Fitting a nanobody to the surface of DinB

How can one binder suit a surface where charged groups, which are costly to strip of water, lie beside aromatic rings, which are best covered? That is the problem at this site on DinB, a DNA damage-inducible protein from Deinococci. Its strands carry acidic and nonpolar side chains, while neighboring helices and loops add more rings and some positive charge. All structures and binding effects described here are computed predictions, not laboratory measurements.

Target sequence: MQIDLNDFYRRVKDTRAIVLNWLDTLPEGVFTREHPDFAFGSLCGIYSHIAKCYLVWVGNVGLGLPRPNLQVTSVAELREVFAQVDQVVQQALERFEGQDGPIHWTDASGEPCTFSRHWLILHPITHEFHHKGQALALARILGHPHPGNPDTDLVAP

Starting nanobody: QVQLVETGGGLVQAGGSLRLSCVASGGTFSIFRMGWFRQAPGKERDFVAGIQWGGGIIYYQDSVKGRFTISRDNAKNTVYLQMNSLKPEDTAVYYCKASIFESGSSYDFDDVWGRGTLVTVSS

Structure prediction before any mutation:
């Protein structure tokens, strides 16, 4: 059995849409409210960190695109960033189609490095679901539990 | 804080051998790769050899292929550089570098450098 990565990422996007739509329902100020026990500070900080992981690993390392400089202060701006993330992931999936060979990369110090193509795609996805759980926990601590399925599972067919 | 400590430098005659060691310790981290660079006086630091932790992929600068061998001990977070058939042009300060993922930083890796160990090859 083979995993269709295009279908898988589509389900990731649909799952994220559930969370983004819920973030839009939060009272003003909640999205950016800081909590000292969370390393990325706020829901905004957590989701900016999620987006940056895609843009660094898929975009910069995988495709050679410039490193991101994200400035996110609203859910609307976050949606724009994830539209960029989705385009970058789509480009990578198209370029990597049928390609099992490694990505060869050289850092600023001149040290060569090799990354697996599937690792570059899968790592940001698993990273997103890890931090999504943290975001839902933070929102609950701030008094705003997710109103639907608290697991926010990968959408089924 | 992760720290790298190099050992094994010294003075050796041309044609001789040295073995460098570098140990990574401190904090909570996982190693992505470790490697060796060298810097001769007045020159930029150059890559010499490197090893990726996950797959064991090894790289050498062309000028050292066949003479230098990089290896690792995963249990000890240690990388070694066996330097054979040494030449005066190998004289440099040798630096260990590790690229690591520290706790809480998973979207990129950080580079840590050792303080260096001097290798002098006399003719």

Residues are numbered sequentially along each chain, not by an antibody scheme. In the starting model, the binder's CDR1, CDR2 and part of its framework lie against the target's strands, while CDR3 reaches across to the helices. Each step mutates the parent sequence, meaning the best design so far, and is judged against it.

The first step pairs Arg33→Tyr in CDR1 with Lys97→Arg in CDR3, and is strongly disfavored by the calculation. In the parent, both residues form salt bridges with target Asp107 and Glu111, and Lys97 also hydrogen-bonds to target Ser109. The variant has no reliable placement. Disrupting this polar network is a plausible cause, though neither mutation can be blamed alone.

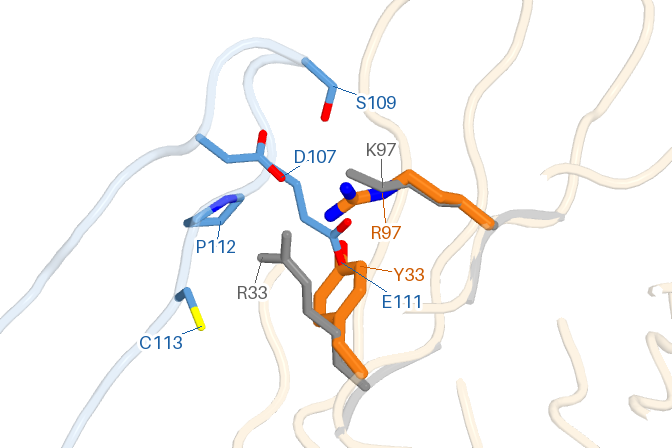
Arg33→Tyr and Lys97→Arg are laid onto the parent pose, with old side chains gray, new ones orange, and target residues, including Asp107, Ser109 and Glu111, blue. Each close-up shows one of several predicted models, with close polar atoms joined by dashes; the text follows the consensus of the predictions, so the two can differ.

Arg33→Lys with Lys97→Tyr gives a far poorer predicted binder. Again one positive side chain remains for the target's acidic pair, and again the model cannot settle on a pose. Simply keeping a positive charge nearby appears insufficient.

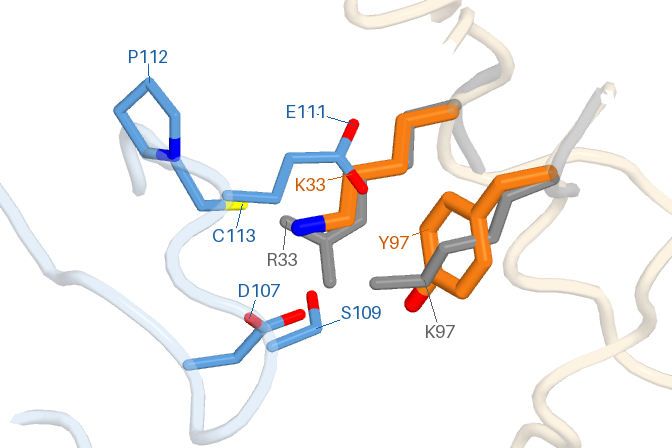
Arg33→Lys and Lys97→Tyr are overlaid on the parent pose near target Asp107, Ser109 and Glu111.

Combining Arg33→Tyr with Gln52→Met in CDR2 underperforms badly in silico. Binder Gln52 rests on target Cys113 and hydrogen-bonds to the backbone of target Thr114, using an amide that methionine lacks. Lys97 is intact this time, but with no trustworthy pose and position 33 also changed, the cause remains unresolved.

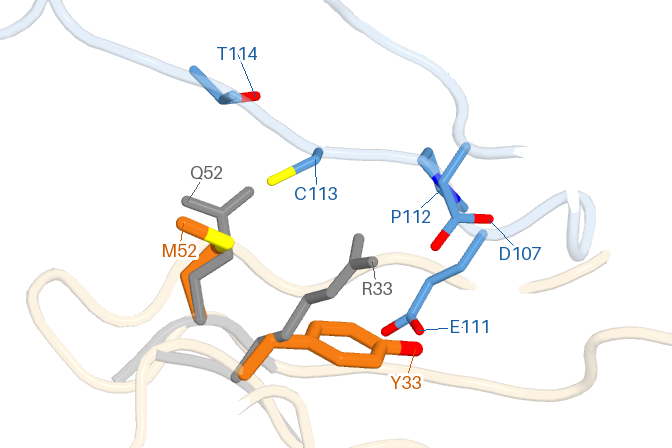
Arg33→Tyr and Gln52→Met are placed on the parent pose beside target Glu111, Cys113 and Thr114.

Next come Tyr107→Asp and Asp108→Ala in CDR3, and predicted affinity is higher. Previously, binder Tyr107 lay against target His49, Lys52 and Cys53, while binder Asp108 paired with target Arg67. Now the new Asp107 takes over that salt bridge, Ala108 sits on target Trp57, and binder Phe101 gains contact with target Trp119. Moving the charge along by one residue may let a nonpolar group face the tryptophan, although the mutations are not tested separately. Both enter the parent sequence.

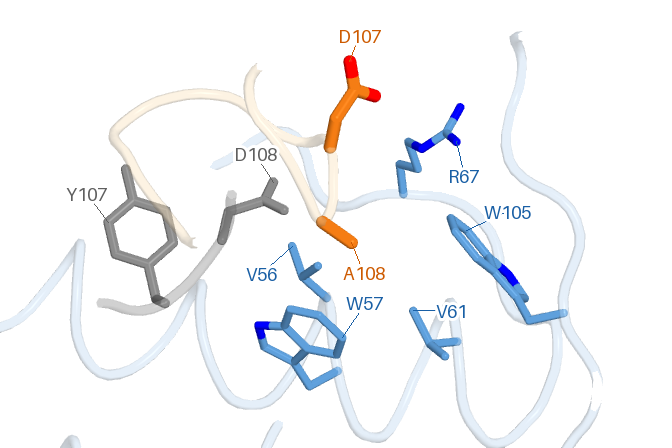
Tyr107→Asp and Asp108→Ala appear near target Val56, Trp57 and Arg67, with the old binder laid onto the new pose.

Phe32→Tyr in CDR1 together with Gly50→Tyr in CDR2 is expected to hurt greatly. Binder Phe32 nestles against target Cys113 and Phe115, and Gly50 only grazes target Glu111. No dependable pose emerges. A hydroxyl in a nonpolar contact could be costly, as could a ring where there was no side chain.

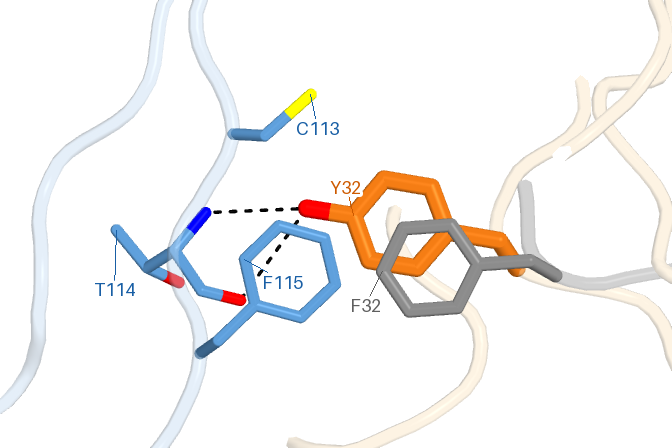
Phe32→Tyr is shown with target Cys113, Thr114 and Phe115.

With Gly35→Leu in CDR1 and Gly50→Phe in CDR2, predicted affinity is much lower. Both glycines lie at the edge of contact with target Glu111, and the variant cannot be placed with confidence. Their small size may leave room for that glutamate or for neighboring binder side chains. A sparse contact need not mean a cavity waiting to be filled.

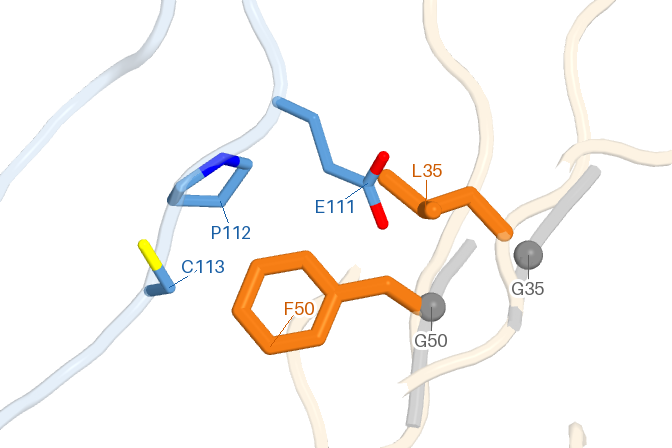
Gly35→Leu and Gly50→Phe are superimposed on the parent pose by target Glu111, Pro112 and Cys113.

Ser105→Pro in CDR3 is disfavored by the calculation. The serine has no consistent partner, whereas proline meets target Phe40, but binder Phe101 loses its contact with target Trp119. Proline restricts the backbone, so it may buy a local contact at the expense of the loop's wider fit.

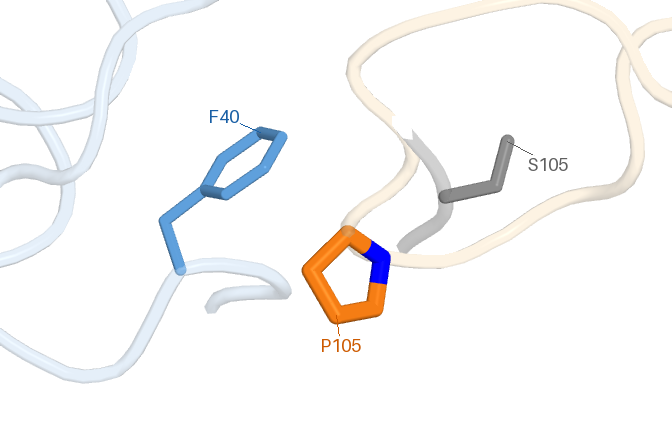
Ser105→Pro is seen beside target Phe40, with the old binder laid onto the new pose.

Arg33→Ser, made alone, yields a much poorer predicted binder. Besides its salt bridges, the parent's arginine lies along target Glu111 and hydrogen-bonds to its backbone. The serine variant finds no convincing pose. Position 33 evidently matters, but serine removes both charge and bulk, so this step cannot say which is missed.

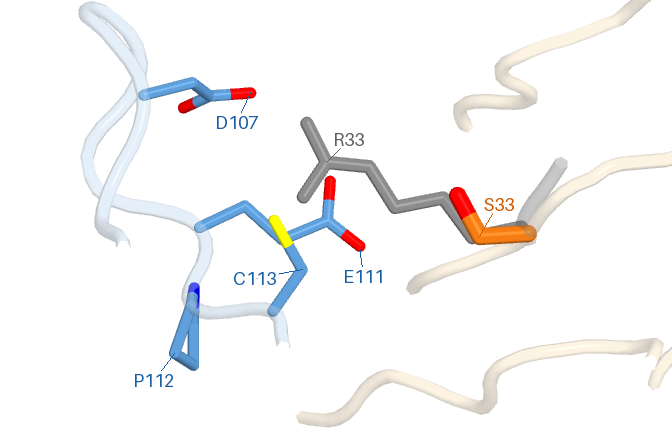
Arg33→Ser is overlaid on the parent pose near target Asp107, Glu111 and Cys113.

Phe109→Arg in CDR3 underperforms in silico. The phenylalanine sits among target Trp57, Trp105 and Phe115. Arginine still reaches the tryptophans, but loses Phe115 and brings positive charge close to target Arg67. Binder Ala108 also leaves target Trp57, and binder Tyr59 loses its hydrogen bond to the backbone of target Thr114. Repulsion and a poorer fit among the rings are likely contributors.

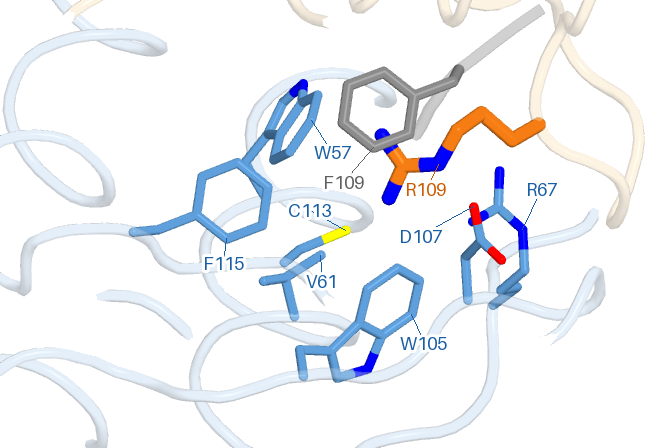
Phe109→Arg is shown among target Trp57, Arg67, Trp105 and Phe115.

Gly104→Tyr in CDR3 leaves predicted affinity about the same. A hydrogen bond from the glycine backbone to target Lys52 gives way to ring contact with target Phe40. The exchange seems roughly even, and the parent keeps glycine.

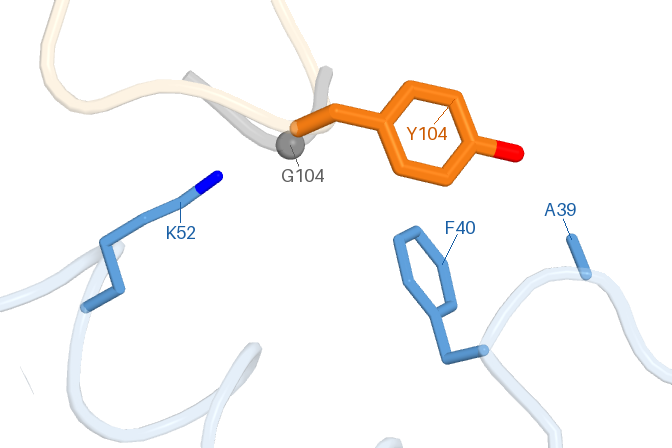
Gly104→Tyr appears with target Ala39, Phe40 and Lys52.

Arg33→Leu in CDR1 with Phe109→Tyr in CDR3 is favored by the calculation. Leucine gives up the salt bridges and fits against target Glu111 and Cys113. Tyr109 stays on target Trp57 and hydrogen-bonds to target Arg67, while losing contact with target Trp105 and Phe115. Elsewhere, binder framework Trp113 meets target Ser109, and binder Tyr59 loses its bond to the backbone of target Thr114.

Neither mutation can take sole credit, but a charge at position 33 is dispensable in this setting. Leucine may supply nonpolar bulk that serine lacks, while binder Lys97 still serves the acidic pair. The earlier tyrosine and lysine variants carried other mutations, so they do not cleanly test this idea. Leu33 and Tyr109 are both carried forward.

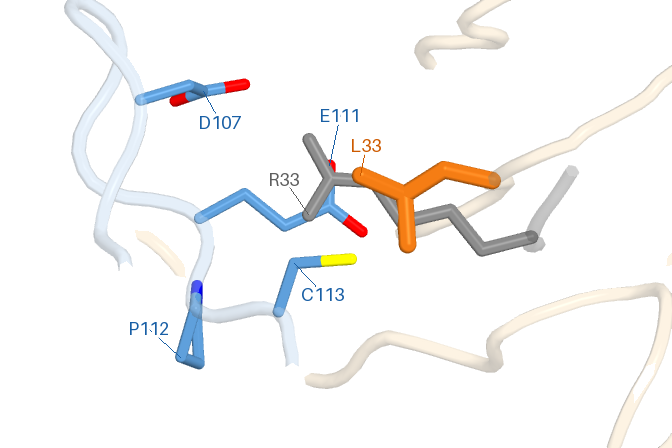
Arg33→Leu is shown against target Asp107, Glu111, Pro112 and Cys113.

Asp107→Asn in the binder's CDR3 makes little difference in silico. The salt bridge to target Arg67 disappears, asparagine only brushes target His49 and Lys52, and the backbone of binder Ser106 gains a hydrogen bond to His49. Either the bridge is worth little or the new bond offsets its loss. Aspartate stays in the parent.

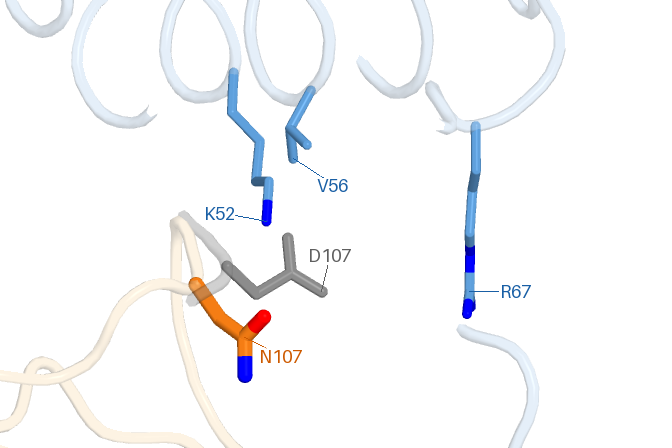
Binder Asp107→Asn is drawn with target Lys52, Val56 and Arg67.

Ser106→Gly in CDR3 is expected to help. This residue's backbone hydrogen bond moves from target Lys52 to target His49, and binder Tyr109 gains contact with target Trp105. Glycine allows backbone angles that other residues resist, which may let the loop settle more comfortably. The mutation joins the parent sequence.

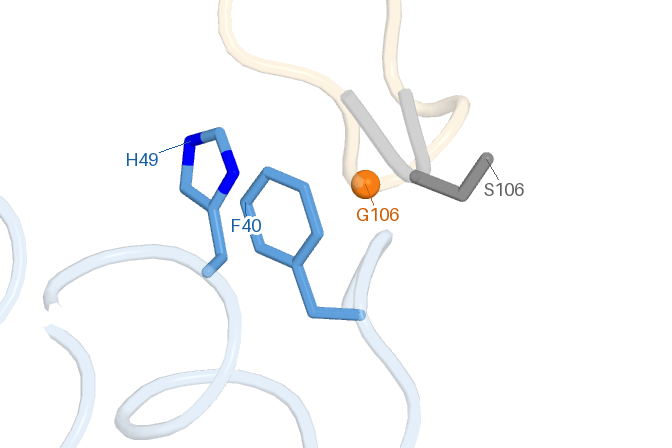
Ser106→Gly is seen near target Phe40 and His49.

Tyr59→Asn in CDR2 gives a comparable predicted binder. Asparagine keeps tyrosine's contact with target Pro112, but loses the one with target Cys113 and the hydrogen bond to target Thr114. Meanwhile binder Phe101 reaches target His123, perhaps compensating. The parent retains tyrosine.

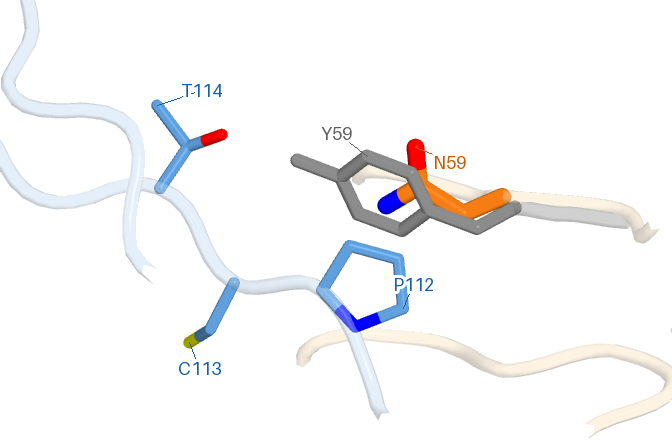
Tyr59→Asn appears beside target Pro112, Cys113 and Thr114.

Gly35→Tyr in CDR1 with Asp111→Tyr in CDR3 is heavily disfavored by the calculation. Binder Asp111 lies near the like-charged target Asp107, so replacing it might relieve repulsion, yet the variant has no credible pose. As before, enlarging Gly35 may crowd target Glu111. The effect of changing Asp111 alone remains unknown.

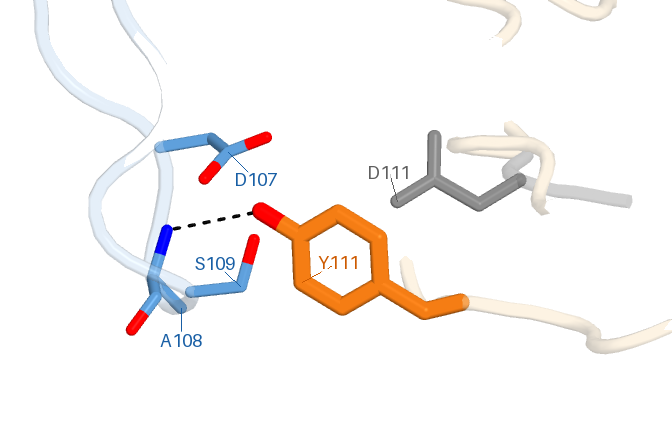
Asp111→Tyr is shown with target Asp107, Ala108 and Ser109.

The best design overall carries Arg33→Leu, Ser106→Gly, Tyr107→Asp, Asp108→Ala and Phe109→Tyr. It far outperforms the starting nanobody in silico, although confidence in its modelled interface is only moderate.

Final nanobody: QVQLVETGGGLVQAGGSLRLSCVASGGTFSIFLMGWFRQAPGKERDFVAGIQWGGGIIYYQDSVKGRFTISRDNAKNTVYLQMNSLKPEDTAVYYCKASIFESGSGDAYDDVWGRGTLVTVSS

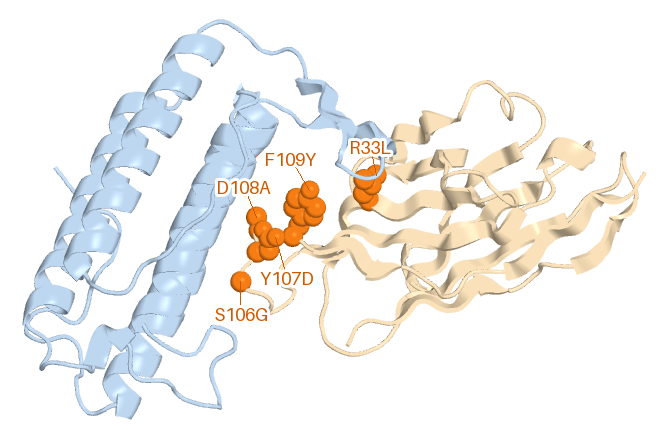
The whole final complex shows the target in pale blue and the binder in pale orange, with side chains that differ from the start as orange spheres.

Along the target's strands, the predictions favor a binder with Lys97 facing the acidic pair and a substantial aliphatic portion at position 33, as in leucine or arginine. Binder Phe32, Phe37, Phe47 and Gln52 complete this face, though, like Lys97, none is tested alone. Over the helices and the aromatic patch, the favored CDR3 offers Phe101, a flexible Gly106, a small nonpolar Ala108 and an uncharged ring at 109. Binder positions 59, 104 and 107 show some latitude.

The predictions argue against serine at binder position 33, proline at 105, and positive charge at 109 beside target Arg67. They also caution against bulk at binder Gly35 and Gly50, although that evidence comes only from paired mutations.